# Nanobody mutations against a toxin-antitoxin translational repressor

The target was the cytotoxic translational repressor of a toxin-antitoxin stability system from Candidatus Curtissbacteria, possibly a single domain of it.

Target sequence: MKIHFTKRAESTYRRLPPQIQKKVDKQLLLLASNYRHPSLRTRKMGGEDHFEGRIDKKHRFTFVVESGDIYILTIGLHDEGLGKN

Starting nanobody, numbered sequentially along the chain: QVQLQESGGGLVAAGGSLRLSCAASGNGKMIYQMGWYRQAPGKERELVASIFLASITVYADSVKGRFTISRDNAKNTVYLAMASLKPEDTAVYYCAAGTGEFDLDGLGREDEYEYWGQGTQVTVSS

Predicted structure:
């Protein structure tokens, strides 16, 4: 299983504080092994194809699963409208 | 195109410490994985340590507890802190970088690294 970043997700990751980057890294390891891991708090969004996972109290990421791979679409603060379209 | 510049090698007595650095420069592609490999005369090149993103690490069993890989906030420089050095650690140490996507099974695999430094000699005297 591979995890792909969109260009948007790459750009956001690069700008995150180091402490948040480490939390993202931890969640990506969990996601790669089991996207249903309880610490991820994975939930479906708006429809059948998009998911949200938790990074910490304030930060979330959104992703899709396609052909056995995971595509990270957005990373950011919970209130910034991630995946709400 | 990524260019890698190693520094910090040299001669050290057994039990001593060294810190290797590797600076990456290039065309702005994200470097997902950086690592250190080493090759002693007459031996195959082997993984020492690798770091993916900011904090996902793997170490060779022979260096666990003695070596620490780290990467700075800008992700442009990787470090290898080497402690409790042994004569068996004597080798040319190579920095490597990969721009490939995250693959848990590929972490630390030599074929995931596209760019390689020229190497820096570490010699540990008994």
């Amino acid at each position: 299983m591979k995890i792909h970043f969109t260009k948007r997700a790459e750009s956001t990751y690069r700008r995150l504080p180091p402490q948040i980057q480490k939390k993202v890294d931890k969640q990506l390891l969990l996601l790669a092994s089991n996207y249903r891991h309880p610490s991820l708090r994975t939930r479906k969004m708006g429809g059948e194809d998009h998911f949200e996972g938790r990074i910490d109290k304030k930060h979330r990421f959104t992703f899709v699963v396609e052909s056995g791979d995971i595509y990270i679409l957005t990373i950011g603060l919970h209130d910034e409208g991630l995946g709400k379209n | 195109q990524v260019q890698l510049q190693e520094s910090g090698g040299g001669l050290v007595a057994a039990g001593g410490s060294l810190r290797l650095s590797c600076a990456a420069s290039g065309n702005g592609k994200m470097i997902y994985q950086m690592g250190w490999y080493r090759q002693a005369p007459g031996k195959e090149r082997e993984l020492v340590a690798s770091i993916f993103l900011a904090s996902i690490t793997v170490y060779a069993d022979s260096v666990k507890g003695r070596f620490t890989i780290s990467r700075d906030n800008a992700k442009n420089t990787v470090y290898l802190a080497m402690a409790s050095l042994k004569p068996e650690d004597t080798a040319v140490y190579y920095c490597a970088a990969g721009t490939g996507e995250f693959d848990l099974d590929g972490l630390g695999r030599e074929d995931e690294y596209e760019y390689w430094g020229q190497g820096t000699q570490v010699t540990v005297s008994s």

All structures and binding outcomes described here were computed rather than measured.

## Trial 1

With M30F and T57P, the nanobody came out behind the starting design in the prediction. In CDR1, Met30 had rested against the target's Glu10, Tyr13 and Arg14. Phe30 kept Glu10 and reached Phe5 but lost the other two. Position 57 in CDR2 made no lasting contact as either residue. Neither mutation was kept.

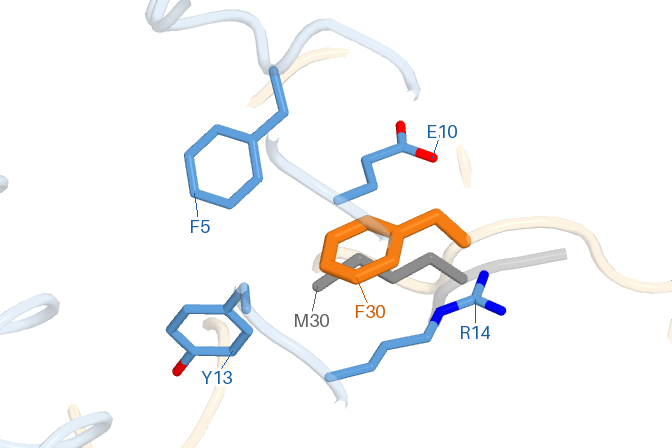
M30F near target Phe5, Glu10, Tyr13 and Arg14, with the old side chain gray, the new one orange and target residues blue. Each close-up shows one of several predicted models, with close polar atoms joined by dashes; some don't hold up in repeat predictions, and the text doesn't count them.

## Trial 2

T57P with E101G improved the modelled interface, and this variant became the best design so far. In CDR3, Glu101 had hydrogen-bonded to target His4, whereas Gly101 only grazed that strand. Meanwhile, binder Met30, Tyr32 and Leu53 gained contacts with target Phe5, His4 and Leu28, respectively. Removing a side chain may have let the loops settle closer, although Pro57, still without steady contact, could have contributed.

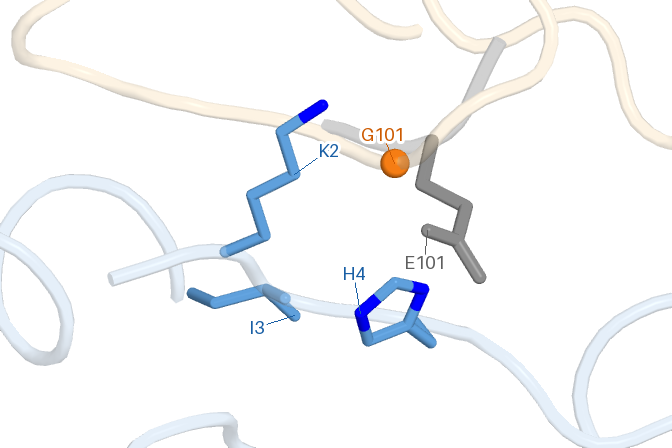
E101G beside target Lys2, Ile3 and His4.

## Trial 3

Y32I and L104M gave a design inferior by the score, and both were dropped. Binder Tyr32 had lain against target His4 and Phe5 and hydrogen-bonded to the Phe5 backbone. Isoleucine, lacking the ring and hydroxyl, kept only the Phe5 packing, a plausible cost. In CDR3, Met104 retained target Ala32 and traded Ser33 for Leu29.

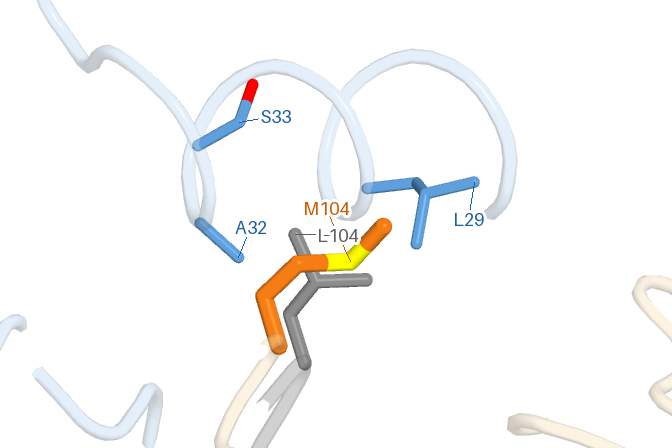
L104M near target Leu29, Ala32 and Ser33.

## Trial 4

The CDR2 pair L53R and S55K came out far behind in the prediction, with no reliable placement on the target. Binder Leu53 had touched target Asp25 and Leu28, while Ser55 had hydrogen-bonded to Asp25 and lain against Lys22. Despite the nearby acid, long cationic side chains may have crowded this site or been repelled by Lys22.

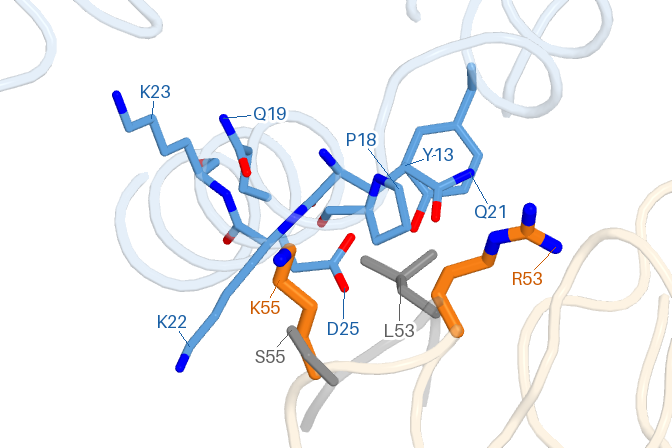
L53R and S55K laid onto the earlier design's pose, near target Tyr13, Gln21, Lys22 and Asp25.

## Trial 5

When Y32F, G101L, F102L and D103S were combined, the modelled interface deteriorated sharply. Binder Phe102 had joined target Ile3 through a backbone-to-backbone hydrogen bond. That bond vanished, and Leu101 now lay against Ile3, Leu28 and Ala32, suggesting a rearranged CDR3. Phe32 lost the hydrogen bond to target Phe5, and Ser103 left Lys2. The new hydrophobic contacts apparently did not compensate.

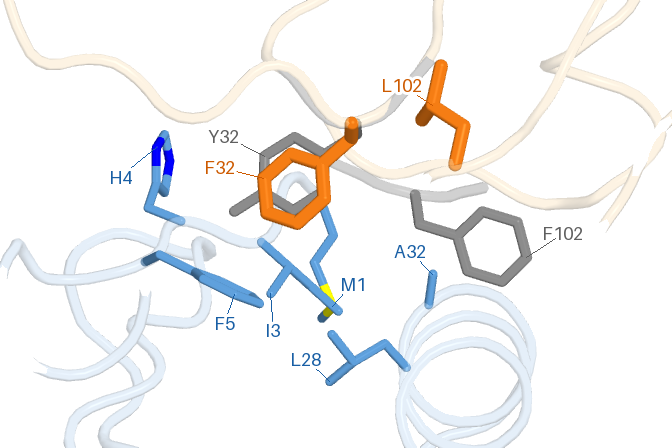
F102L and Y32F, with the old binder laid onto the new pose, near target Ile3, His4, Phe5, Leu28 and Ala32.

## Trial 6

S55A with D103E was inferior by the score to the best design so far. Ala55 retained the backbone hydrogen bond to target Asp25 but lost the side-chain bond and the Lys22 contact. Glu103 stayed against target Lys2 and added a bond to the Met1 backbone. The missing hydroxyl may have mattered more, though binder Ala54 also lost its bond to target Tyr13.

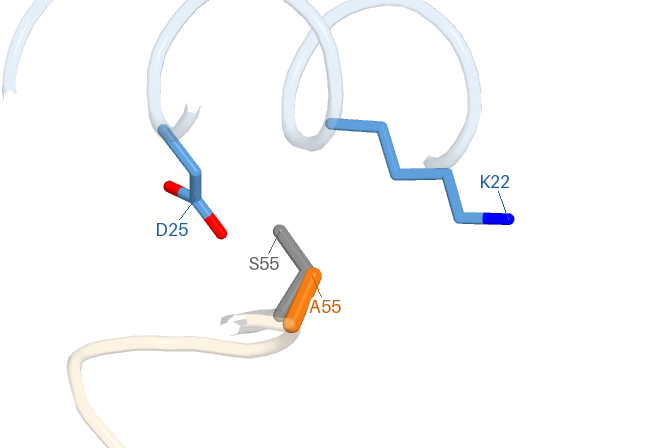
S55A beside target Lys22 and Asp25.

## Trial 7

G28A, I31M, S55Q and I56R together fell far behind in the prediction, leaving the binding geometry uncertain. Binder positions 28 and 31 had made little or no contact, so suspicion fell on CDR2. Glutamine replaced the short serine bonded to target Asp25, and arginine put a charge where Ile56 had met Asp25 and the hydrophobic Leu29.

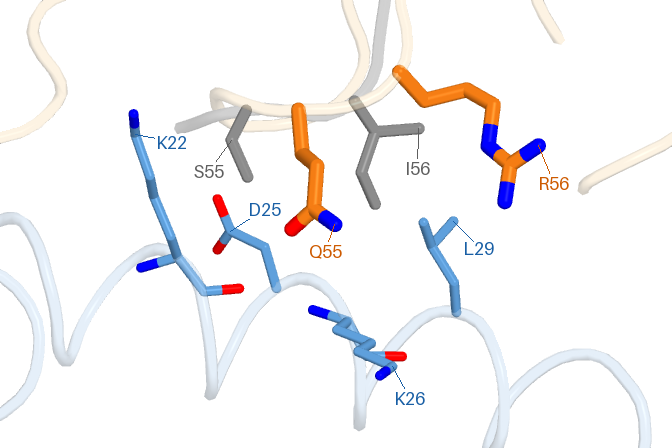
S55Q and I56R near target Lys22, Asp25, Lys26 and Leu29.

## Trial 8

The modelled interface deteriorated greatly with L53Y, G100R, G101Y and F102W. Trp102 kept the backbone bond to target Ile3 but turned toward Asp25 and Leu28, which binder residue 53 left for Tyr13. Tyr101 lay against target Lys2 and His4, while binder Tyr32 lost His4 and its bond to Phe5. Arg100 found no steady partner. The added bulk seemed to displace existing contacts.

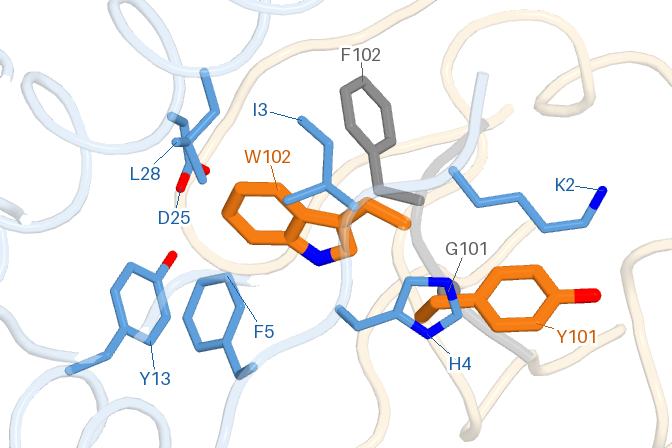
F102W and G101Y near target Lys2, Ile3, His4, Asp25 and Leu28.

## Trial 9

M30F with F102V came out ahead in the prediction, and both mutations were carried forward. Met30 had by now been touching target Phe5 and Glu10, and Phe30 extended this to Tyr13 and Arg14. Val102 gave up target Leu29 but preserved the packing and backbone bond with Ile3, as suits a strand-favoring residue. Phe30 covered more than in trial 1, suggesting that its fit depended on the other loop residues.

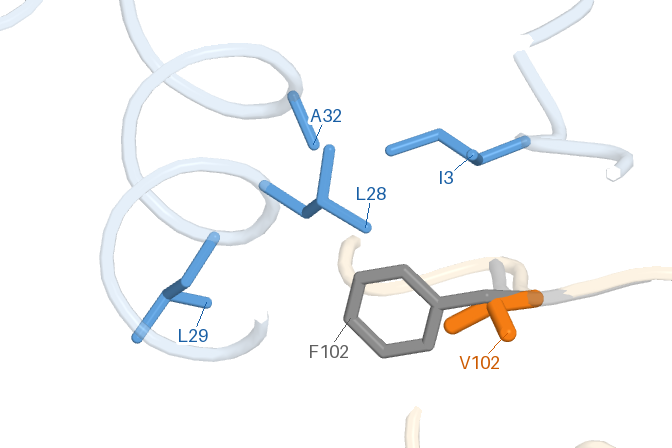
F102V near target Ile3, Leu28, Leu29 and Ala32.

## Trial 10

F30Y and L53R produced a variant far inferior by the score, with no dependable bound arrangement. Tyrosine added a hydroxyl to the ring lying among target Phe5, Glu10, Tyr13 and Arg14. Arginine replaced a leucine touching target Phe5 and Asp25. L53R was shared with trial 4, making it the likelier culprit, though it was never tested alone.

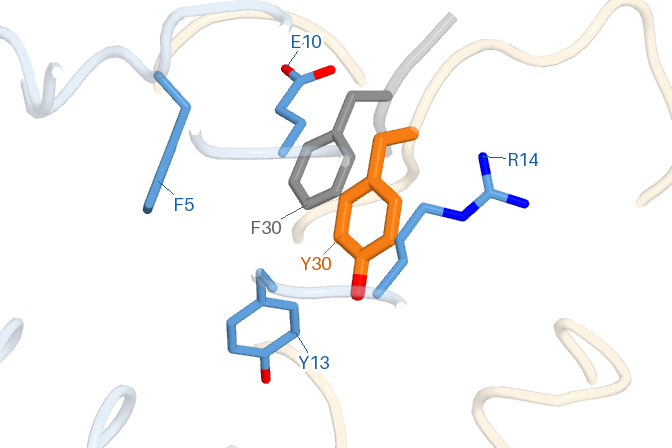
F30Y among target Phe5, Glu10, Tyr13 and Arg14.

## Trial 11

With L53K and D103N, the modelled interface deteriorated severely. The nanobody shifted, and Lys53 lay against target Tyr13 instead of Phe5 and Asp25. Binder Tyr32 moved from the target's strand to Tyr13 and Asp25, while Asn103 lost Lys2 and merely brushed Met1. A positive charge again seemed ill-suited to the partly hydrophobic surroundings of position 53.

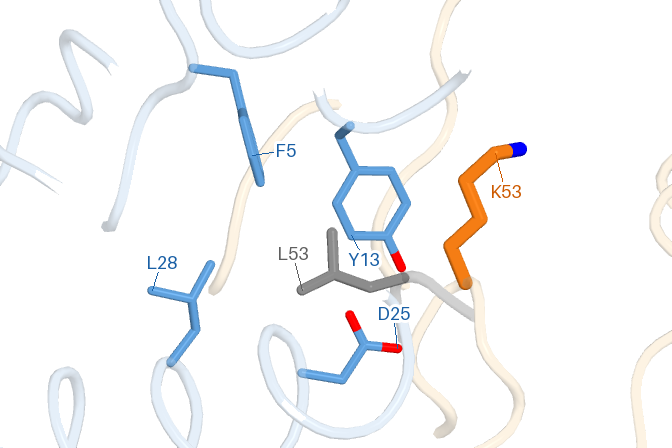
L53K near target Phe5, Tyr13, Asp25 and Leu28.

## Trial 12

F30R plus G101Q landed far behind in the prediction, and the complex could not be modelled with confidence. Arginine might have paired with target Glu10, but it replaced a broadly contacting ring and brought a like charge near Arg14. Glutamine restored a side chain where Gly101 had skimmed target Ile3 and His4. Either could have disrupted the fit.

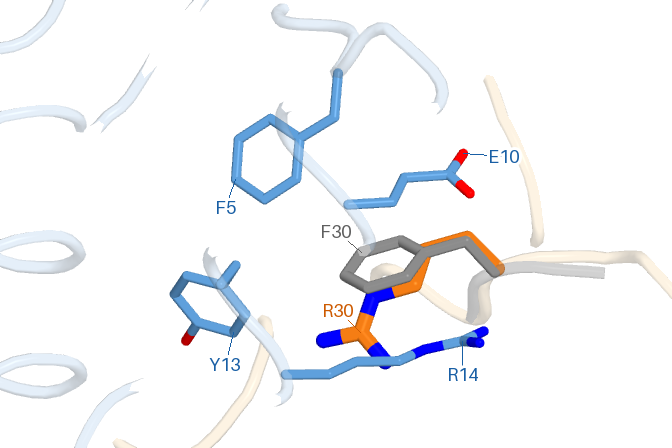
F30R laid onto the earlier design's pose, among target Phe5, Glu10, Tyr13 and Arg14.

## Trial 13

By the score, S55I with G101E was far inferior, and no trustworthy placement emerged. Isoleucine could not reproduce the side-chain hydrogen bond from binder Ser55 to target Asp25. Glu101 had been compatible with the starting interface, which pointed tentatively to Ile55, although the neighboring residue 102 had since changed.

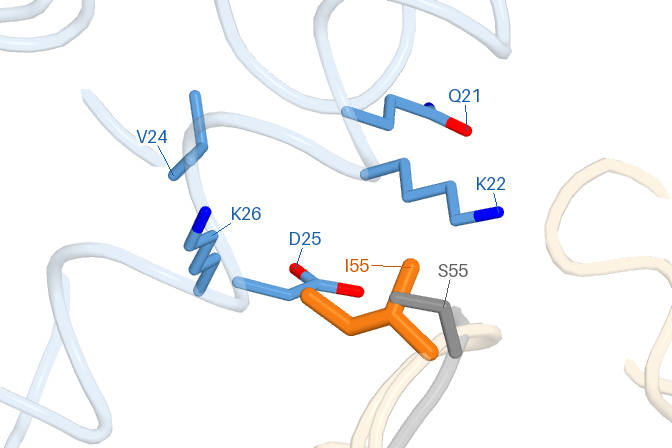
S55I laid onto the earlier design's pose, near target Gln21, Lys22 and Asp25.

## Trial 14

The set G28L, F30N, S55F and D103I came out far behind in the prediction, its position on the target unresolved. Binder Gly28 had had no steady contact, but the other changes removed the Phe30 ring, the hydroxyl bonded to target Asp25 and an acid beside target Lys2. Their separate costs could not be distinguished.

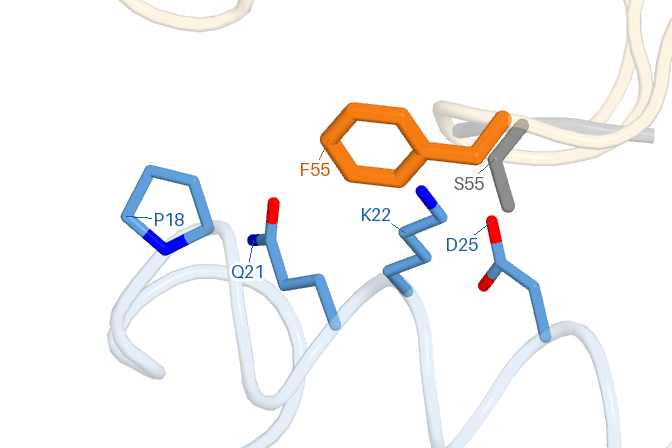
S55F near target Pro18, Gln21, Lys22 and Asp25.

## Trial 15

G28I, A54Y, S55T and G100D improved the modelled interface, giving a new best design so far. Tyr54 kept alanine's backbone bonds to target Tyr13 and Asp25 and its Gln21 contact, and added packing against Tyr13 and Arg14. Thr55 preserved serine's hydrogen bonds while fitting more closely against Asp25.

Where Gly100 had only grazed the target, Asp100 formed a salt bridge and a backbone hydrogen bond with Lys2, which binder Asp103 no longer touched. Ile28 made no steady contact. The gain plausibly came from extending contacts while preserving existing bonds, but no mutation was isolated.

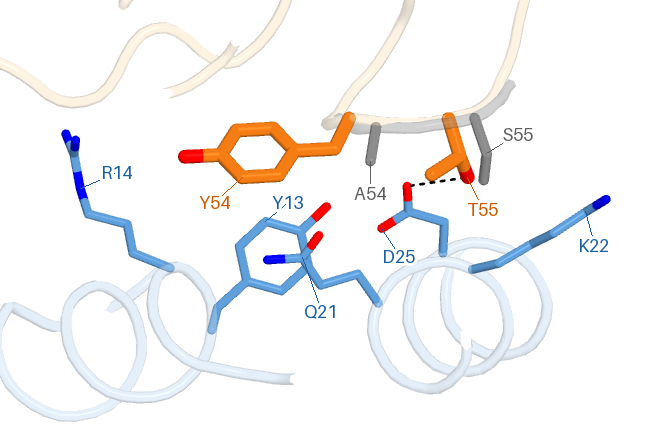
A54Y and S55T near target Tyr13, Arg14, Gln21, Lys22 and Asp25.

## Trial 16

F30N, Y54M, T55Y and V102I made the design far inferior by the score. Asn30 only brushed the patch that phenylalanine had covered. Met54 lost target Arg14, Gln21 and the backbone bond to Tyr13. Tyr55 hydrogen-bonded to target Gln21 but lacked threonine's side-chain bond to Asp25. Ile102 kept its backbone bond to target Ile3 without the packing. These losses probably added up.

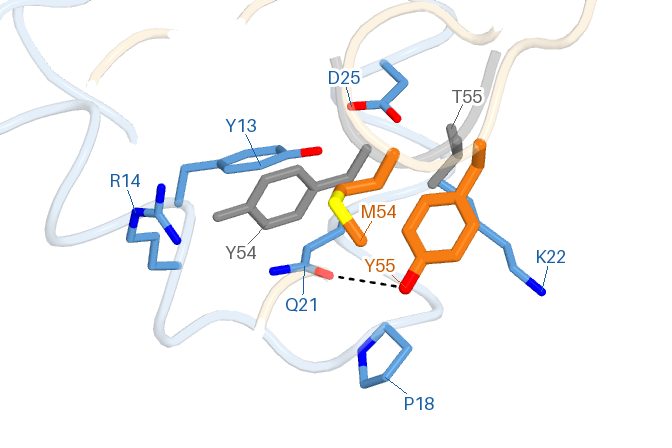
T55Y and Y54M near target Tyr13, Arg14, Gln21, Lys22 and Asp25.

## Trial 17

The reversions Y54A and V102F came out behind in the prediction and were not kept. Ala54 retained its backbone bonds but lost the packing against target Tyr13, Arg14 and Gln21. Phe102 reached target Leu29 and Ala32, while binder Leu104 lost Leu28. The result supported Tyr54 and Val102 as a pair without separating their effects.

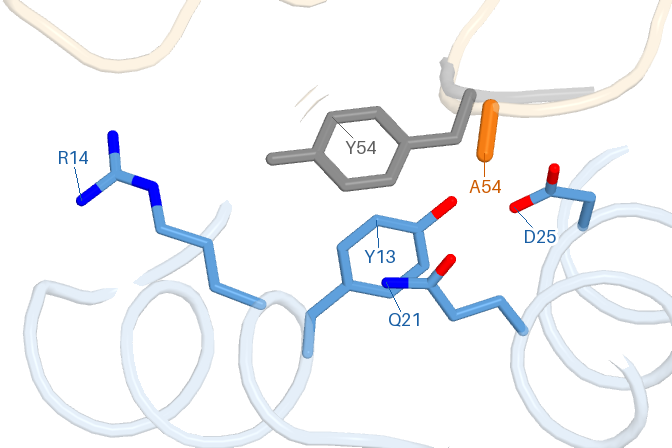
Y54A near target Tyr13, Arg14, Gln21 and Asp25.

## The overall best design

The design from trial 15 was the overall best, far ahead of the start in the prediction and with a confidently modelled interface. It carried G28I, M30F, A54Y, S55T, T57P, G100D, E101G and F102V.

Final sequence: QVQLQESGGGLVAAGGSLRLSCAASGNIKFIYQMGWYRQAPGKERELVASIFLYTIPVYADSVKGRFTISRDNAKNTVYLAMASLKPEDTAVYYCAAGTDGVDLDGLGREDEYEYWGQGTQVTVSS

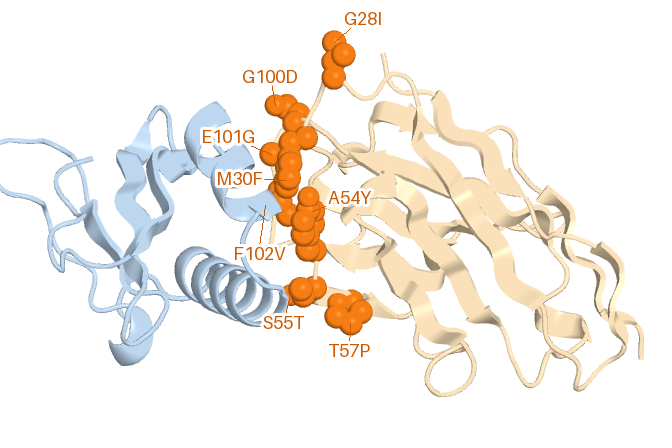
The whole final complex, with the target pale blue, the binder pale orange and side chains that differ from the start as orange spheres.

## What this target wants from a binder

Along the target's first strand, the predictions favored a backbone hydrogen bond from a compact Val102 to Ile3, with glycine at binder position 101. Binder Tyr32 supplied a ring against His4 and Phe5 and a bond to the Phe5 backbone. Acidic side chains, the binder's Asp100 and Glu112, formed salt bridges with target Lys2.

On the helices, the predictions favored aromatic rings at binder positions 30 and 54, Phe and Tyr respectively, around target Tyr13 and Arg14. Target Asp25 took backbone bonds from binder positions 54 and 55, plus a bond from a small hydroxyl side chain, Thr or Ser, at 55. Binder Leu53, Ile56 and Leu104 covered the hydrophobic surface around target Leu28 and Leu29.

The predictions disfavored designs with positive charges at binder positions 30, 53, 55 or 56, polar replacements for Phe30, large residues at 55, or bulk at 101. Because every trial combined mutations, these preferences remained inferences from recurring patterns.